Reading a minibinder's interface with a haloacid dehalogenase

The target is a haloacid dehalogenase from Prolixibacteraceae, possibly one domain of the full protein. The binder is a helical minibinder of 76 residues. Every structure and outcome here is a computational prediction, and none comes from an assay.

Target sequence: MSKSVLIFDLDNTIYPVSSIAEKLFEKLYAVIEKSGEYKGDFEAVKLEIQRTPFQKVAGAFSFSEQLLKDCMEVHINLTYDDPMQYFPDYELVRKLPQTKFLVTSGFSKLQHSKIDNLGIRNDFKEIVILDLQQSNETKKDIFKRLLEKYKLPKDEILIVGDDIKSEIQAGKELGIDTVIYDRLEKYTDLNFANKIDNFEELTKFL

Starting binder sequence: MKKKISFMELQLLFFKYLKENPDFNGGNEEDFKKVLVKLKKKYGPEKKLLKRLFRLFGFDYEEFEEEIEEIEEEEQ

This is the structural model for those sequences.
């Protein structure tokens, strides 16, 4: 029998981070610029924040302890309150009969605000935020916990994400089928049998 | 009496150490590992916190684990 359960990531899987990144980071950029307590060019810091984990950027540009604390305070309290739109083809996913779970990494308050702003909270039986400031769990740990809690058979689960090093890797390690959603063309030069460019193609894996 | 350090304390110690060593690039994996070797030796943070910090920076903990074993063998 085919898939009865779908597990989704949020960022760049349901909505494009680029659509909100500039506005989302305005407050963070202001704190960094006003502080000046980093090495290098402010414009380079901004560019790197958009494509690199924040703590790595802070390390690369030698943020002071005080700047790091101030940036962490911004992140912990951050919400996104301007209009958001999910990828248009996500509407196809919402119509699917499978039980859906959302597992996403990020600051807890921010990720919940995105979910509510997108209006997708009720699409999922459970939403799990992996916030590395609050938890030692990995995505693999979270998938194991969901499988046990809901008695989910591994062969009926499909994990859908955009990043081969995160949820896709965790699924492979657990022997759970995965699909790479590559709408943003991160892997155009790579041949993966389980790569799709739009959610219409998802039905091939169900 | 040795207190366990929290994940936040580990992060702050990392950046404090970077500031004291201005030639290091905290976004460079080799320099990141060098700092963590010293923090591990001085403060003994739990392995799960080290793994978590590596994940936060996007670096590979397995490579670091090999390097820790090598360093510990040399110190004997």
């Amino acid at each position: 029998m085919s898939k009865s359960v779908l597990i989704f990531d949020l960022d760049n899987t349901i909505y494009p981070v680029s659509s909100i990144a500039e506005k989302l980071f305005e407050k963070l950029y202001a704190v960094i610029e006003k502080s000046g307590e980093y090495k290098g060019d402010f414009e380079a810091v901004k560019l790197e924040i958009q494509r690199t984990p924040f703590q790595k950027v802070a390390g690369a540009f030698s943020f002071s302890e005080q700047l790091l604390k101030d940036c962490m305070e911004v992140h912990i309290n951050l919400t996104y309150d301007d209009p958001m739109q999910y990828f248009p083809d996500y509407e196809l996913v919402r119509k699917l009969p499978q039980t859906k779970f959302l597992v996403t990494s990020g600051f807890s308050k921010l990720q919940h605000s995105k979910i509510d702003n997108l209006g997708i909270r009720n699409d999922f039986k459970e939403i799990v935020i992996l916030d590395l400031q609050q938890s030692n769990e990995t995505k693999k740990d979270i998938f194991k916990r969901l499988l046990e809690k809901y008695k989910l058979p591994k062969d009926e689960i499909l994990i859908v994400g955009d990043d081969i090093k995160s949820e896709i890797q965790a699924g492979k390690e657990l022997g759970i089928d995965t699909v790479i959603y590559d709408r943003l063309e991160k892997y155009t030069d790579l041949n993966f049998a389980n790569k799709i460019d739009n959610f219409e193609e998802l039905t091939k894996f169900l | 009496m040795k207190k366990k350090i929290s994940f936040m304390e580990l992060q702050l110690l990392f950046f404090k150490y970077l500031k004291e060593n201005p030639d290091f690039n905290g976004g460079n994996e080799e320099d990141f590992k060098k700092v963590l070797v010293k923090l591990k030796k001085k403060y003994g943070p739990e392995k799960k916190l080290l793994k978590r910090l590596f994940r936060l920076f996007g670096f590979d903990y397995e490579e670091f684990e090999e390097e820790i074993e090598e360093i510990e063998e040399e110190e004997q």

The site includes a helix-and-loop region of the target around Q55 to M72, a loop from L132 to T138, and nearby K39. The starting binder meets it mainly through its first and third helices and the loop after the first. Each candidate is made from the best design so far, called the current lead, and compared with it. All edits are to the binder.

Q: Is predicted binding diminished in the candidate carrying L12F and L18M?

A: Yes, diminished. Both edits lie in the binder's first helix. L12 rests against target K69, whereas phenylalanine only grazes target E65. Methionine at 18 gives up leucine's faint contact with target G59. Both replacements stay hydrophobic but seem to fit less well, and the blame cannot be divided between them.

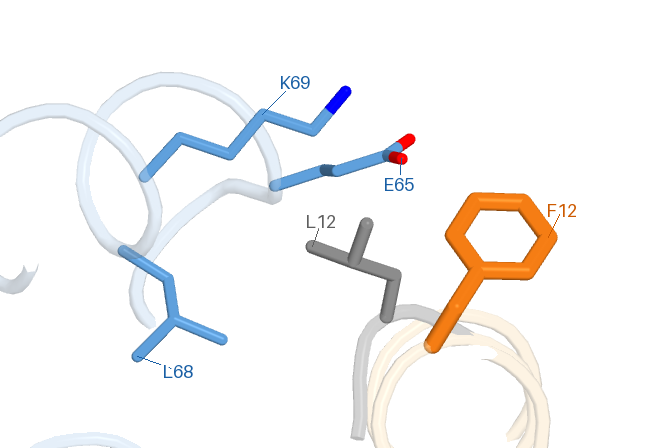
Binder edit L12F near target E65, L68 and K69, with the old side chain gray, the new one orange and target residues blue. Only one of the repeated predictions is pictured each time, with dashes for its possible hydrogen bonds; the text goes by what most predictions agree on, which may be fewer bonds.

Q: Is R52V likely to be harmful to binding?

A: Yes, likely very harmful. From the binder's third helix, R52 hydrogen-bonds to the backbone of target L132, Q133 and S135, also bonds to N136, and lies along that loop. Valine keeps only a contact with L132. Arginine's long reach and multiple donors suit exposed backbone carbonyls, and a short nonpolar side chain offers neither, which probably explains the drop.

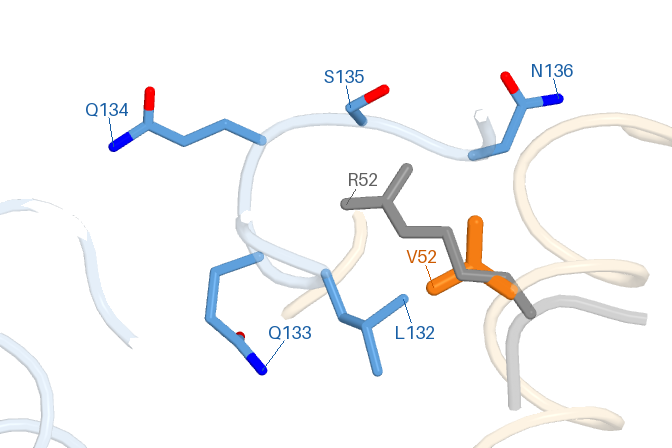
Binder edit R52V beside target L132 through N136.

Q: Relative to the current lead, is the N25T and L49Y candidate modelled as a tighter or a looser binder?

A: Looser. In the binder's loop, N25 brushes target G59 and A60, and threonine forms a hydrogen bond to the A60 backbone. Position 49, in the third helix, only skims target N136 as either leucine or tyrosine. Meanwhile, binder R52 loses its bond to the backbone of target Q133. That loss may outweigh the gain, though it cannot be traced to either edit.

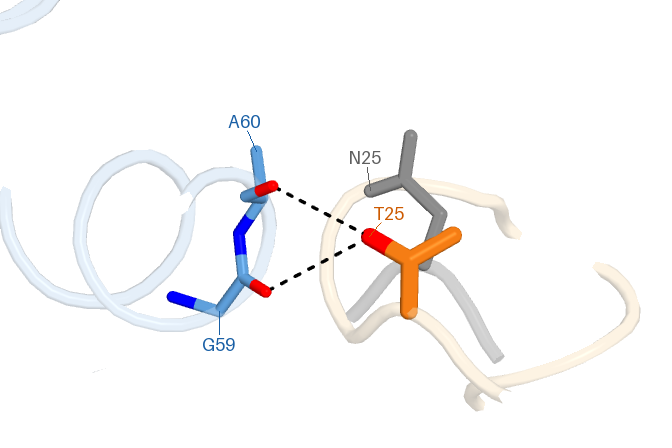
Binder edit N25T beside target G59 and A60.

Q: How do K16R and L56A together affect the binder compared with the current lead?

A: This candidate probably outperforms it, and becomes the current lead with both edits. In the first helix, K16 hardly reaches target E65, but arginine forms a salt bridge with it. In the third helix, alanine keeps leucine's contact with target Q55 and gives up the one with L132. The new charge pair is a plausible source of the gain, but neither edit is tested alone.

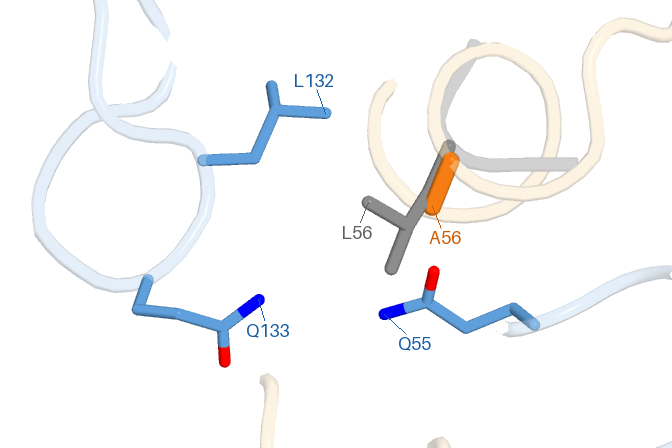
Binder edit L56A near target Q55, L132 and Q133.

Q: Would F15H be expected to raise or lower binding?

A: Raise it, most likely, so the edit is carried forward. F15, in the binder's first helix, sits against target A58, G59 and L68. Histidine keeps A58 and L68, exchanges G59 for F63, and hydrogen-bonds to the F63 backbone. Binder L18 now settles against target G59, although binder Q11 loses a bond to target Q55. This spot seems to suit a flat ring that can also satisfy a polar backbone group.

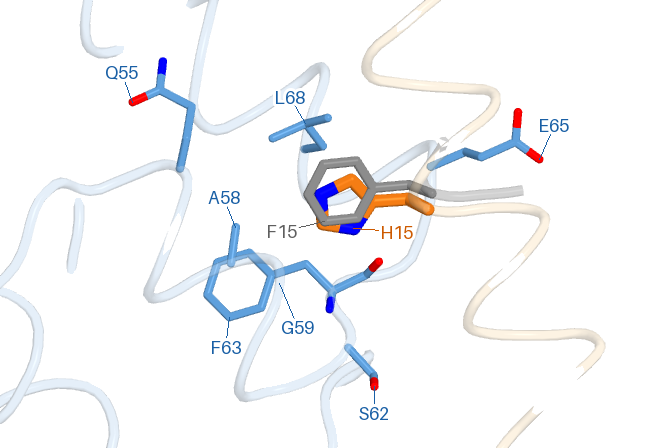
Binder edit F15H among target residues including A58, G59, F63 and L68.

Q: Does F24Y diminish predicted binding?

A: Yes, greatly. F24, in the binder's loop, has no stable contact with the target. Tyrosine meets target G59 and hydrogen-bonds to the backbone of G59 and A60. However, binder L12 and R16 lose their packing against target E65, and binder L18 loses G59. The added hydroxyl may disturb how the loop and first helix sit, so new hydrogen bonds alone are a poor guide to the outcome.

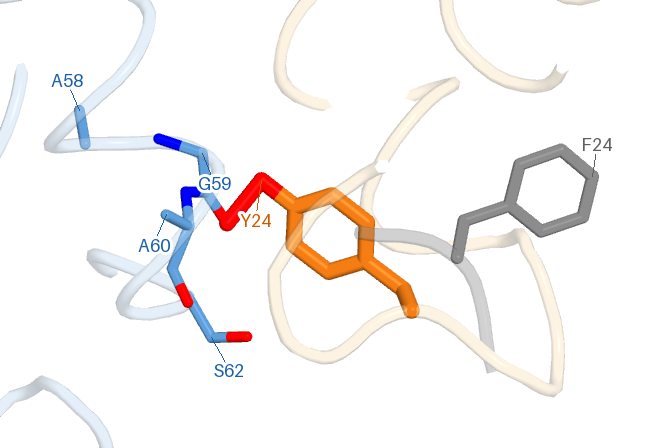
Binder edit F24Y near target A58, G59, A60 and S62.

Q: Is K19I likely to hurt binding?

A: Yes, it is likely harmful. K19, in the binder's first helix, has no lasting target contact, while isoleucine leans on target S62 and S64. The binder's loop loses its backbone hydrogen bonds, from P22 to target K39 and from G26 to target G59. A branched hydrophobic group against small polar serines may be poor compensation.

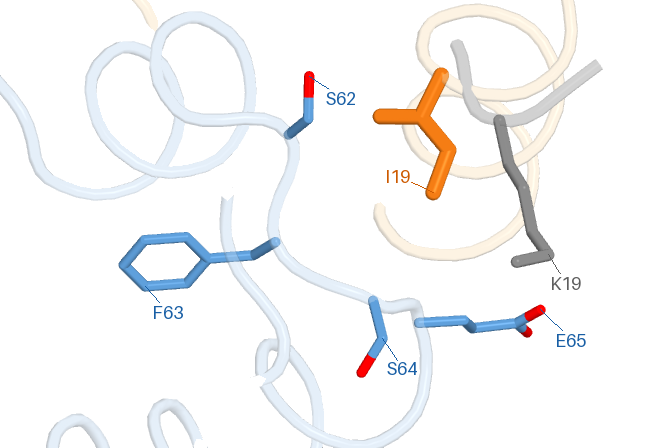
Binder edit K19I near target S62, F63, S64 and E65.

Q: Is the V35A candidate predicted to bind more tightly or more loosely than the current lead?

A: More loosely. Neither valine nor alanine at this position in the binder's second helix makes steady contact with the target, so direct contacts do not explain the result. Binder L12, L18 and P22 lose contacts elsewhere while binder K19 gains some. Valine may help support the binder's own fold.

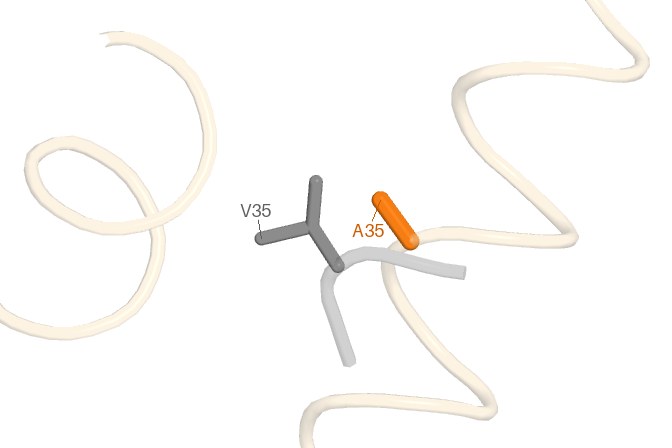
Binder edit V35A, with no target residue close enough to be drawn.

Q: How does the candidate with L13A and F32Y compare with the current lead?

A: It probably underperforms. Position 13, in the first helix, stays clear of the target before and after. In the second helix, tyrosine at 32 reaches target K56, which phenylalanine does not reliably do. Binder R16, L18 and P22 lose contacts with target E65, G59 and K39, respectively. Either edit could be altering the binder's internal packing, and this pair cannot show which.

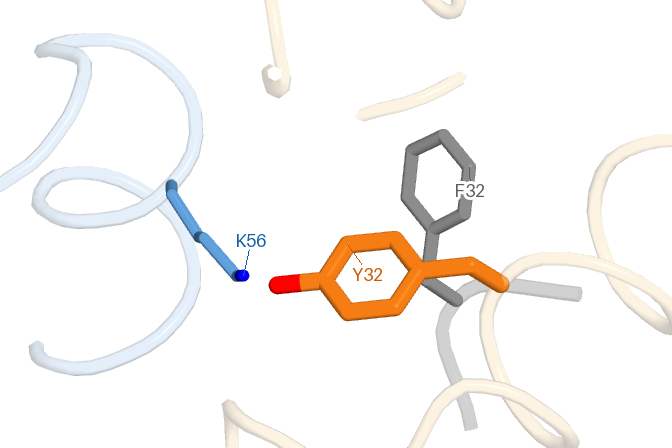
Binder edit F32Y beside target K56.

Q: Would A56G be expected to raise or lower binding?

A: Neither; it would likely leave binding about unchanged, and the current lead keeps alanine. Binder A56 nestles against target Q55, whereas glycine makes only glancing contact with target P53, Q55 and L132. The methyl group apparently contributes little.

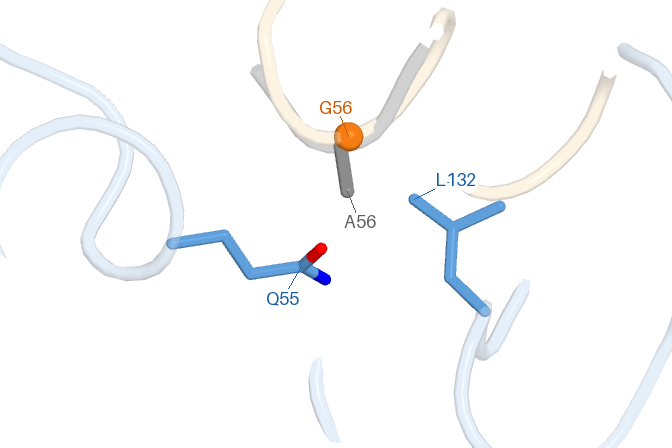
Binder edit A56G near target Q55 and L132.

Q: Is predicted binding diminished in the A56Q candidate?

A: No, it is about the same, and alanine again stays. Glutamine keeps the contact with target Q55, reaches L132 and hydrogen-bonds to Q133. The extra contacts may be offset by the cost of ordering and desolvating a flexible polar side chain. With glycine, alanine and glutamine faring alike, binder position 56 looks tolerant.

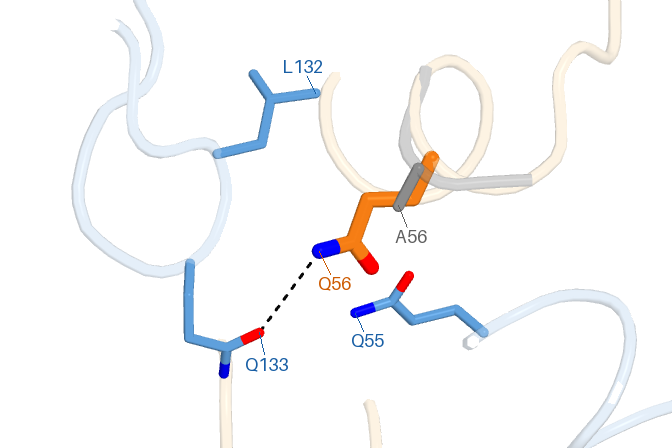
Binder edit A56Q near target Q55, L132 and Q133.

Q: Are L18M and N25K together likely to be harmful to binding?

A: Yes, likely very harmful. Methionine at 18 loses leucine's contact with target G59. Lysine at 25 only brushes target A60, where asparagine brushes both G59 and A60. The backbone bonds from binder P22 and G26 also disappear, suggesting that the loop is unseated. Both candidates containing L18M lose touch with G59 at that position, but each has a second edit, so methionine's share is uncertain.

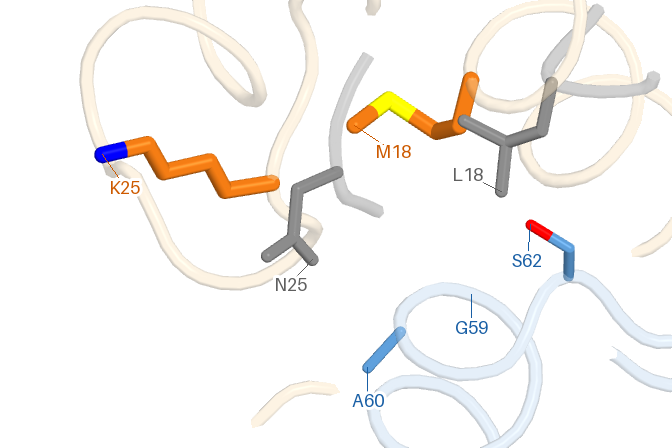
Binder edits L18M and N25K near target G59, A60 and S62.

Q: Relative to the current lead, is the K19I and F24Y candidate modelled as tighter or looser?

A: Looser. Both original residues lack steady target contacts. Isoleucine now meets target S62, while tyrosine stays away from the target. As with K19I alone, the backbone bonds from binder P22 and G26 are lost. The decline is smaller than with F24Y alone, so the effects do not simply add, and tyrosine's earlier hydrogen bonds evidently depend on its surroundings.

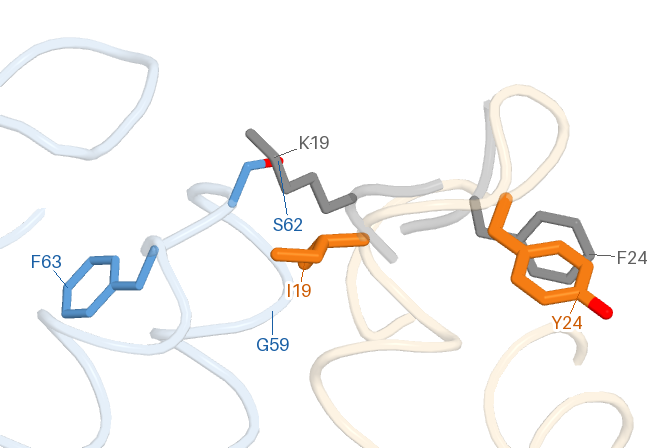
Binder edits K19I and F24Y near target G59, S62 and F63.

Q: How does pairing L12F with F24Y affect the binder?

A: It probably underperforms the current lead. Phenylalanine at 12 keeps leucine's contacts with target E65 and K69 and adds L68, while tyrosine at 24 just grazes target G59. Binder H15 loses both its packing and its hydrogen bond with target F63, and binder M8 loses target M72. The larger ring may crowd its neighbours in the helix, although F24Y, unfavorable by itself, could also account for the decline.

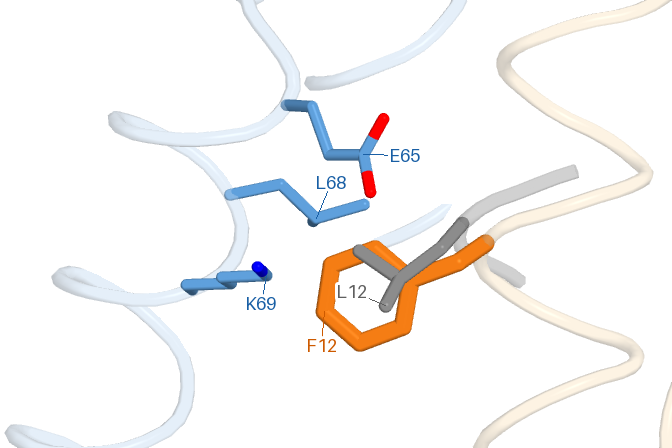
Binder edit L12F near target E65, L68 and K69.

Q: Would F32Y alone be expected to raise or lower binding?

A: Lower it, most likely. Tyrosine again gains a contact with target K56, and binder L18 and P22 again lose target G59 and K39. Binder L12 also slips from target E65 toward L68. This edit is therefore unfavorable even without L13A, perhaps because accommodating the hydroxyl nudges the first helix and loop.

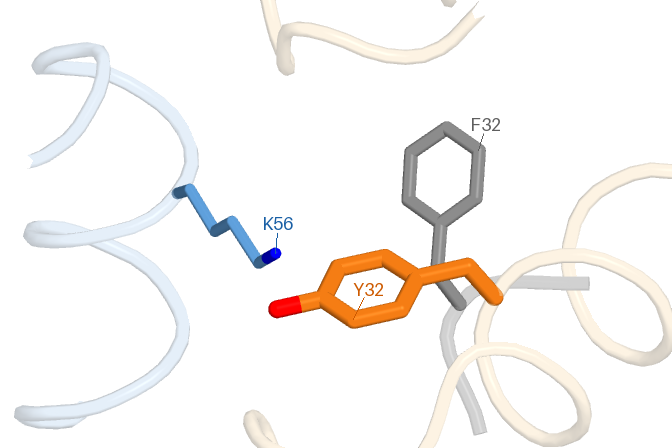
Binder edit F32Y beside target K56.

Q: Is predicted binding diminished by F57I?

A: Yes, sharply. F57, in the binder's third helix, lies against target Q55 and K56, and isoleucine keeps only Q55. Binder L12 and R16 also lose their packing against target E65, and binder L18 loses G59. A broad aromatic face can cover the aliphatic parts of glutamine and lysine, which a compact branched side chain probably does less well.

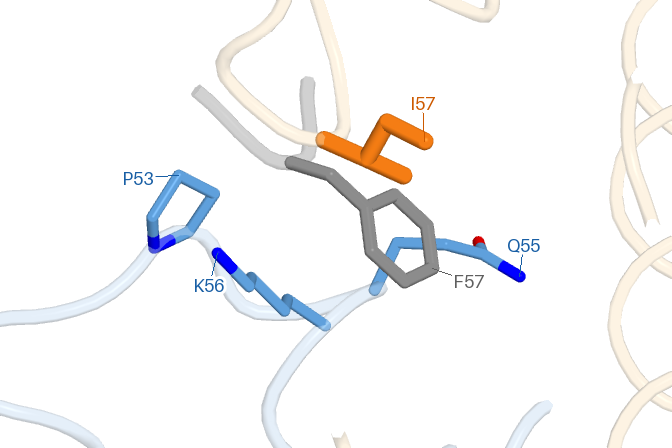
Binder edit F57I near target P53, Q55 and K56.

Q: Is R52H likely to be harmful to binding?

A: Yes, likely very harmful. Histidine contacts target L132, N136 and T138 and bonds to the backbone of N136 and E137, but arginine's bonds to the backbone of L132, Q133 and S135 are gone. The binder shifts on the target, and its F7 and Q11 both lose target Q133. A new salt bridge from binder K48 to target D141 does not make up the difference. Like valine, histidine seems unable to replace arginine's reach and spread of donors.

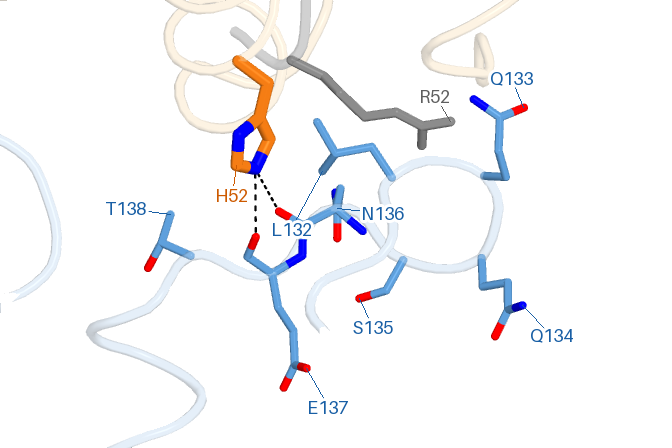
Binder edit R52H beside target L132 through T138.

The best design overall carries F15H, K16R and L56A. It is predicted to bind far better than the starting binder, and its interface is modelled with confidence.

Final binder sequence: MKKKISFMELQLLFHRYLKENPDFNGGNEEDFKKVLVKLKKKYGPEKKLLKRLFRAFGFDYEEFEEEIEEIEEEEQ

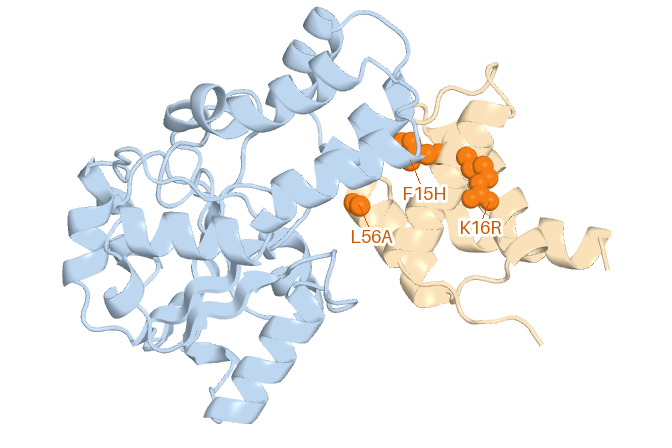
The whole final complex, with the target pale blue, the binder pale orange and side chains that differ from the start as orange spheres.

For this target, the predictions favor arginine at binder position 52, bonding to the backbone of the target's L132 to S135 stretch, and an aromatic ring at binder 57 across target Q55 and K56. Binder F7 and Q11 also engage target Q133. On the other side of the site, the predictions favor histidine at binder 15, which both packs and hydrogen-bonds at target F63. Arginine at binder 16 pairs with target E65, though its separate benefit is unproven. Leucines at binder 12 and 18 are best retained, facing target E65 and K69, and G59, respectively. Binder position 56 accepts glycine, alanine or glutamine about equally.

The predictions disfavor shortening binder R52, replacing F57 with isoleucine, adding a hydroxyl to F24 or F32, putting isoleucine at 19, or trimming V35. They also favor preserving the loop's backbone bonds from binder P22 and G26 to target K39 and G59. A new contact is best judged together with what the rest of the interface loses.